Q: The target is a ParB/Sulfiredoxin domain-containing protein from Thermococci.

Target sequence: MIRIISREEAFKRAEKIKRENELLYGIPFEIVHKYIRISDIIPTQRELDRRKLEIVIEKTIHGYDAPVIVLEYEGKYYLLDGHHRVYARYVLKLNFVEALVLRPLKPVKIKIEESVSKQGIRKIEDLTIK

Starting minibinder: QKISREEFMKLSKLVEAYLDIFMKSELPKRKKDPDFSEDEFIRELRERAREYLRRKGLNKYGFKEEDYDEEFLRKEMKKYQ

A model of the two together, with the target as the first chain:
């Protein structure tokens, strides 16, 4: 079953992810709500579901407004949630996406860059569609 | 029926996106088949465009199957080869 989350659910997910990261790393994080450039987003998963993507594309053209969730780390944005939403905007030739940006408030070492590098993905257009 | 230029361009992007993601998803799979025929795939794409236009009611806004002819589809398909 394909699930398309609401705007309210996206905000709830961001708060949950914030709390999870605060517990994991022992430091506070904040959520910054802003638009970011899609070309600055590094995906953290490789594959998209074609059926879900078709639905999200259509909803996007008609005003679907659930922000994506990213981790801001060492000047880069790593996508935590919303791969179909970002790709939908990309294929529709849009340059920006509404994001809930999770930002650590103290110095911390996070191994996200190393994990993503092993997958060989670097940008949204590199995602595959299944 | 008539729609604004902005709405027409938006819906045009929707049709193109539908075809683009279908090609990106299916072309790698279909090319593994030794019996793969590019001509047959193009015919399938045209049928899918026609069905999509009808299913989404876009024919009434002036979108036509003829706008997604073989030349257009082959050009788009090269992006995924």

A: All structures and binding outcomes here are computational estimates, and none has been measured.

Q: Does S25Y, in the binder's first helix, undermine what the starting design does well?

A: Yes, it is predicted to bind less well. S25 hydrogen-bonds to target R50 and the backbone of target I129. With tyrosine, the binder adopts a different pose, with the ring against target I61 and L92. The original site probably lacks room for it. The start remains the working design.

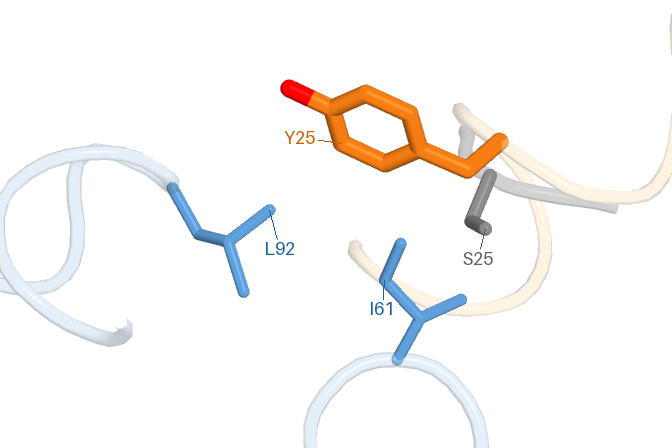
S25Y is shown with the old binder laid onto the new pose, the old side chain in gray, the new in orange and target I61 and L92 in blue. These views use one predicted model apiece and draw its polar contacts as dashes; only those that persist from model to model count as bonds in the text.

Q: Which direction does binding move with K10R, in the same helix?

A: Predicted binding stays about flat. Lysine and arginine both rest against target I61, so either long side chain seems adequate. K10 stays.

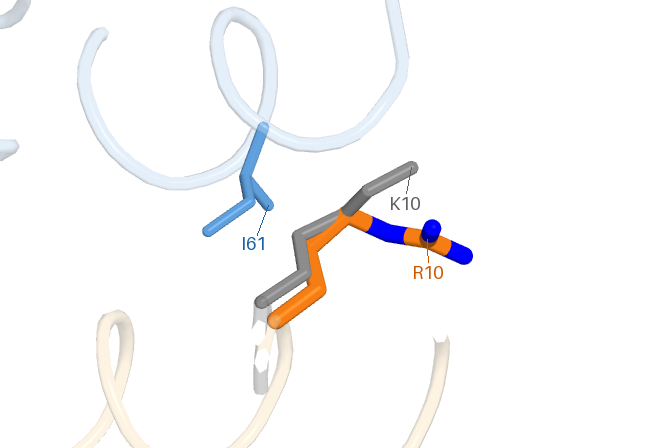
K10R is shown with target I61.

Q: Does K24I, also in the first helix, compromise recognition of the target?

A: No, predicted recognition is essentially unaffected. K24 hydrogen-bonds to target Y87 and the backbone of target E125 and L127. Isoleucine keeps only the packing against target I129, and binder A17 and S25 stop packing against target V91 and R50, respectively. Perhaps avoiding the cost of burying a charge offsets these losses. The mutation is not kept.

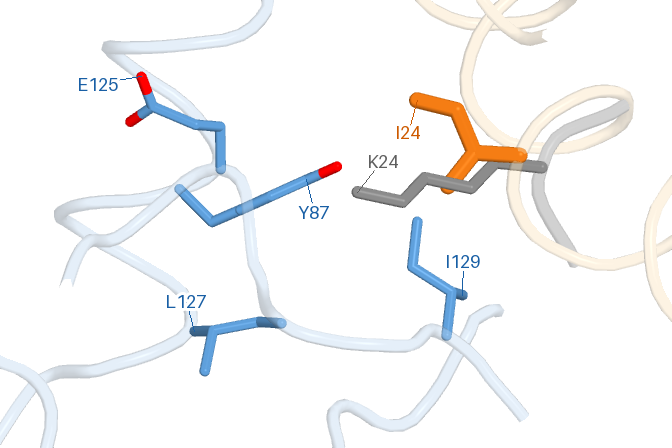
K24I is shown with target Y87, E125, L127 and I129.

Q: Does I21F, a turn earlier, undercut the working design?

A: Yes, severely, by prediction. I21 nestles among target L53, E54, I57, V91 and I129, whereas the phenylalanine candidate cannot be placed reliably. The ring is probably too bulky for this largely hydrophobic patch.

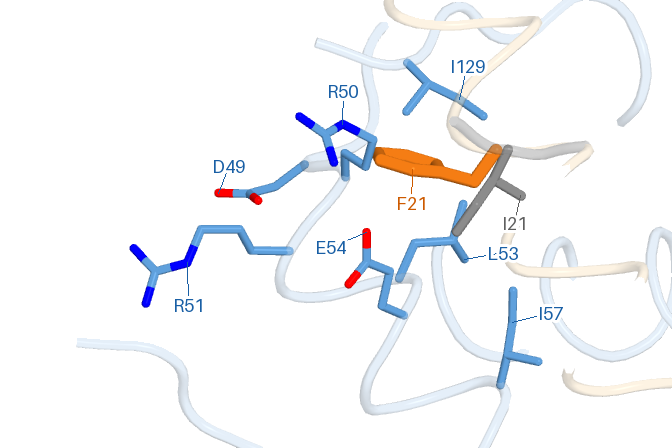
I21F is laid onto the earlier pose, with target D49, R50, R51, L53, E54, I57 and I129.

Q: Where does E26A, late in the first helix, take binding?

A: Sharply downward, in the prediction. Alanine removes the salt bridge to target R50, and no convincing bound arrangement emerges. That suggests the charge pair helps anchor the binder, and E26 stays.

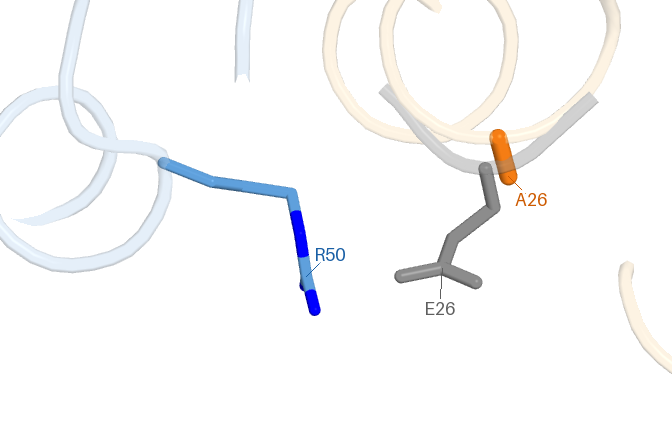
E26A is shown with target R50.

Q: Does recognition suffer with K56R, in the second helix?

A: Yes, it is predicted to suffer. Both side chains form a salt bridge with target E58, so the contacts do not explain the decline. The working design keeps lysine.

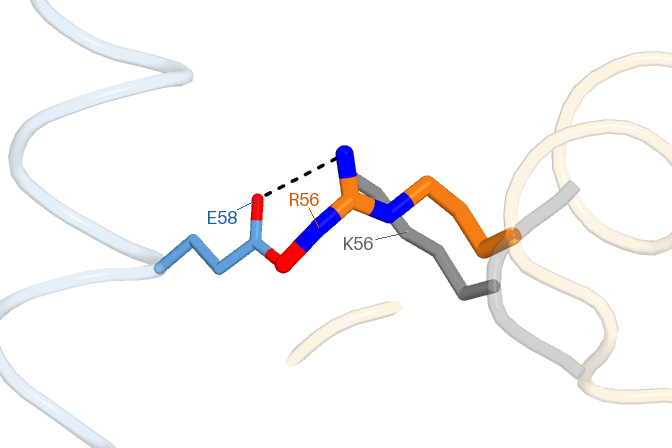
K56R is shown with target E58.

Q: Does R43E, in that same helix, undermine what already works?

A: No, it is predicted to build on it, and this candidate becomes the working design. Neither residue makes lasting contact with the target. Reversing the charge might suit the target's basic residues at a distance or stabilize the binder, but both are conjecture.

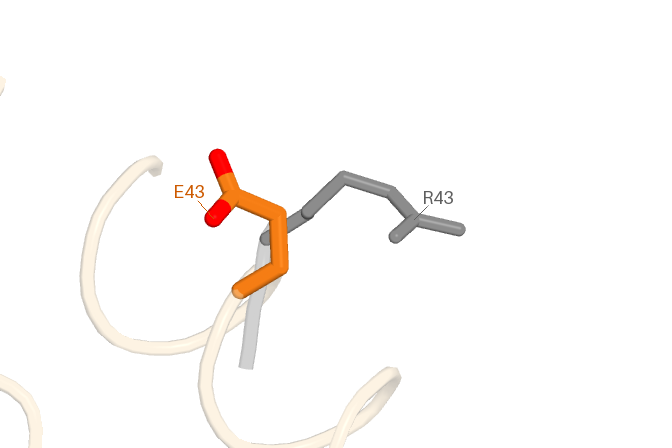
R43E is shown with no target residue close enough to draw.

Q: Which way does binding go with I21V?

A: Predicted binding falls steeply. Valine still reaches target L53 and I129 and picks up R50, but loses E54, I57 and V91. Since both a smaller and a larger hydrophobic residue fare badly, the site appears to need isoleucine's particular size and shape. I21 stays.

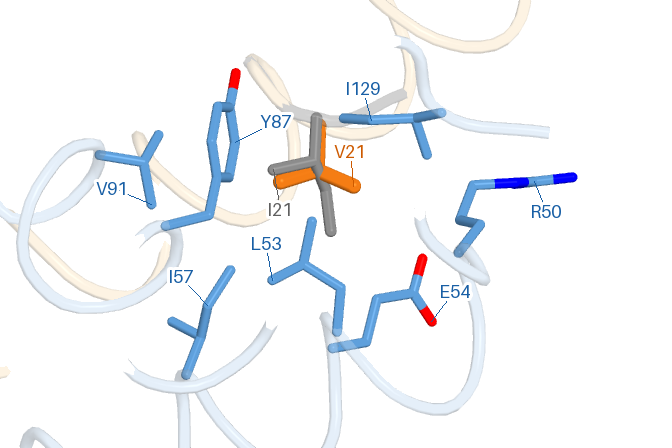
I21V is shown with target R50, L53, E54, I57, Y87, V91 and I129.

Q: Does K13R, in the first helix, compromise recognition?

A: No, predicted recognition improves. Lysine only grazes target L92, while arginine lies against target L92 and K93 and hydrogen-bonds to the L92 backbone. Its longer reach and broad, hydrogen-donating tip probably suit this spot, where a target helix gives way to a loop. K13R joins R43E in the working design.

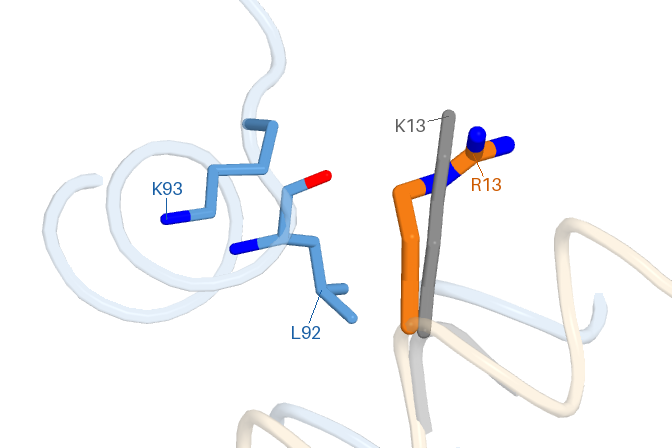
K13R is shown with target L92 and K93.

Q: Does A17M, a turn further along, erode the working design's fit?

A: Yes, the predicted loss is large. Alanine's methyl group sits against target I57 and V91, and with methionine there is no dependable pose. The helices likely approach too closely for a long side chain, so A17 is retained.

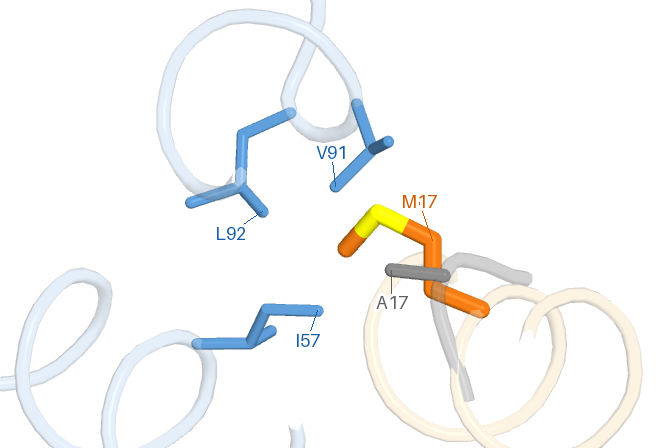
A17M is shown with target I57, V91 and L92.

Q: How does binding shift with D20F, also in the first helix?

A: It is expected to weaken. Aspartate only brushes target V91. Phenylalanine packs against it, but binder I21 loses its own contact there. The new packing may come at the expense of a better existing fit, and D20 stays.

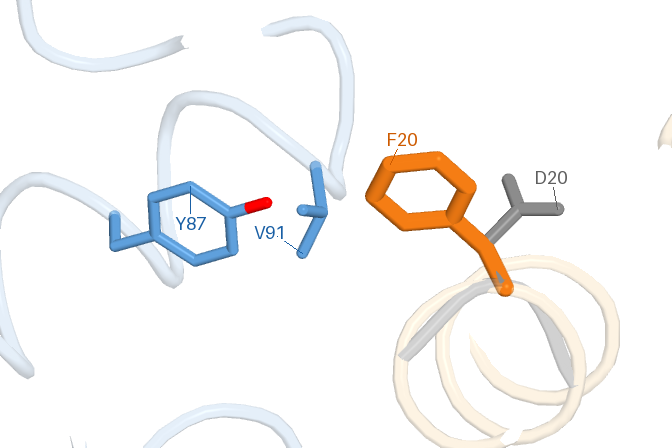
D20F is shown with target Y87 and V91.

Q: Is recognition impaired by K29E, toward the end of that helix?

A: Yes, greatly, and the prediction gives no reliable placement for the binder. K29 makes only glancing contact with target K130, and glutamate might seem the better partner for a lysine. The contacts leave this result unexplained, and the mutation is dropped.

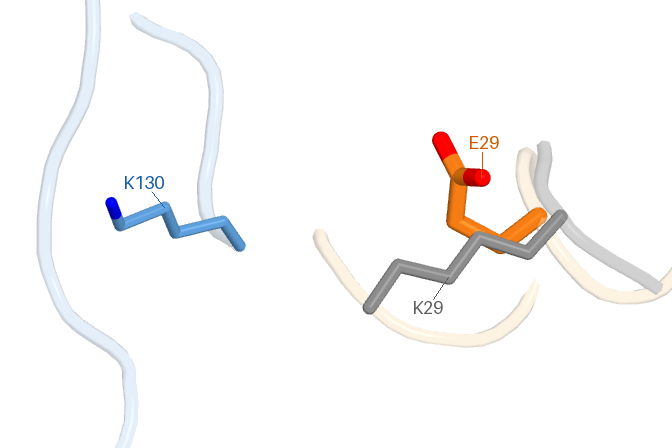
K29E is laid onto the earlier pose, with target K130.

Q: Does E71K, in the third helix, undermine the working design?

A: No, it improves predicted binding and is carried forward. Neither glutamate nor lysine touches the target consistently, so there is no direct explanation. The charge change is opposite to that of R43E, which argues against a simple rule about net charge.

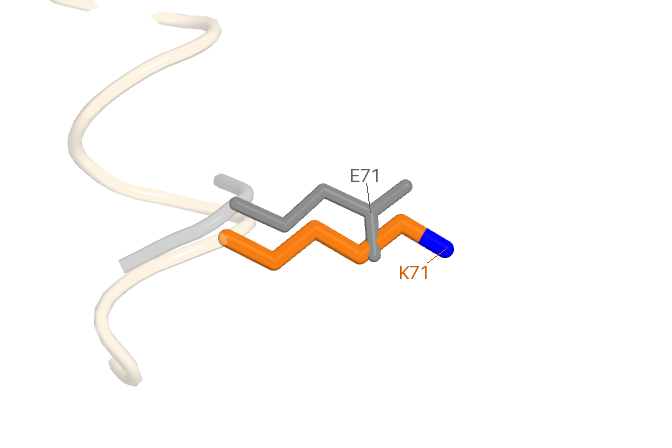
E71K is shown with no target residue within drawing range.

Q: Which direction does binding move with D20I?

A: Downward, as modelled. Isoleucine packs against target V91, which aspartate hardly reaches. However, binder R13 stops packing against target L92, and binder R48 loses a salt bridge that it makes with target E54 in the working design. As with phenylalanine, added hydrophobic contact here seems to disturb other interactions. D20 stays.

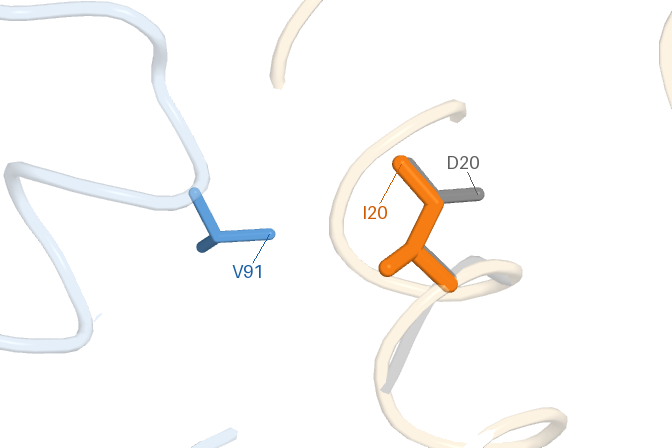
D20I is shown with target V91.

Q: Does R48E, in the second helix, compromise recognition?

A: Yes, predicted recognition declines. R48 sits near the like charge of target R50 but also pairs with target E54, and glutamate engages neither steadily. Binder E26 gains packing against target R50, while binder S25 loses its hydrogen bond to it and binder R13 its packing against target L92. These losses apparently outweigh any relief from repulsion, so R48 remains.

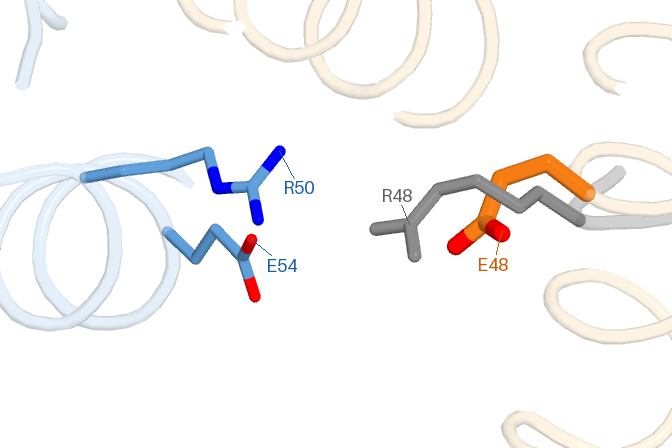
R48E is shown with target R50 and E54.

Q: Does K24R undercut what the working design does well?

A: Yes, it is predicted to do far worse. Arginine keeps the hydrogen bond to target Y87 and the packing against I129, but loses the bonds to the target backbone at E125 and L127. Binder K79 also no longer sits near the like charge of target K93. Isoleucine gives up the same backbone bonds at no evident cost, so their loss alone is not the explanation. Arginine may bring a bulky charged group into a site that cannot satisfy it. K24 stays.

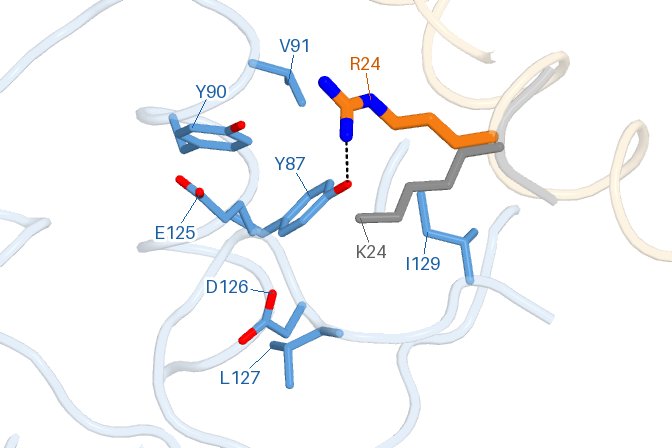
K24R is shown with target Y87, Y90, V91, E125, D126, L127 and I129.

Q: Where does binding go with R54E, in the binder's second helix?

A: Nowhere much, according to the prediction. Neither residue holds a contact with the target. Elsewhere, binder E16 gains a salt bridge with target K93 while binder R48 loses its bridge to target E54, and these changes may cancel. The mutation is not adopted.

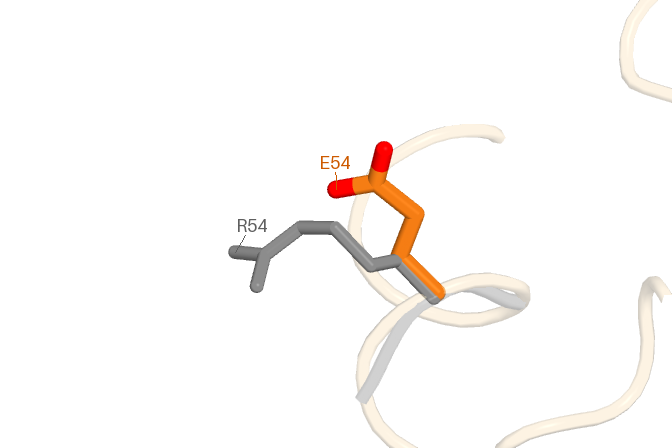
Binder R54E is shown with no target residue near enough to draw.

Q: Which design is best overall?

A: It is R43E/K13R/E71K, which is predicted to bind far better than the start and has a confidently modelled interface.

Final sequence: QKISREEFMKLSRLVEAYLDIFMKSELPKRKKDPDFSEDEFIEELRERAREYLRRKGLNKYGFKEEDYDEKFLRKEMKKYQ

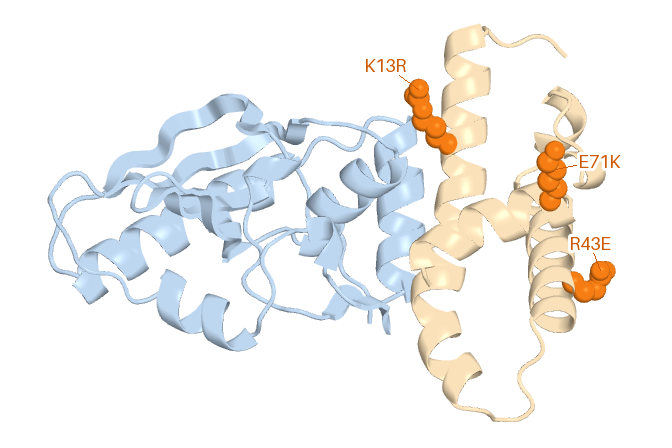
The whole final complex is shown with the target in pale blue, the binder in pale orange and the R43E/K13R/E71K side chains as orange spheres.

Q: What does this target want from a binder?

A: The predictions favor a first helix fitted closely to the target's hydrophobic patch of L53, I57, V91 and I129, with isoleucine at binder position 21 and a small alanine at 17. Binder L14, Y18 and F22 add packing, though no candidate tests them.

Around that core, they favor a small hydrogen-bonding serine at 25, glutamate at 26 for target R50, and arginine at 13 for target L92 and K93. From the second helix, R48 pairs with target E54 and K56 with target E58. Position 24 accepts lysine or isoleucine, and position 10 lysine or arginine. Away from the interface, binder E43 and K71 help for reasons the contacts do not reveal.

The predictions disfavor extra bulk at 17 or 25, resizing I21, hydrophobic replacements for D20, removing the charge at 26, and reversing it at 29 or 48. Even lysine-to-arginine swaps need judging by site: the change is favored at 13, but best avoided at 56 and especially at 24.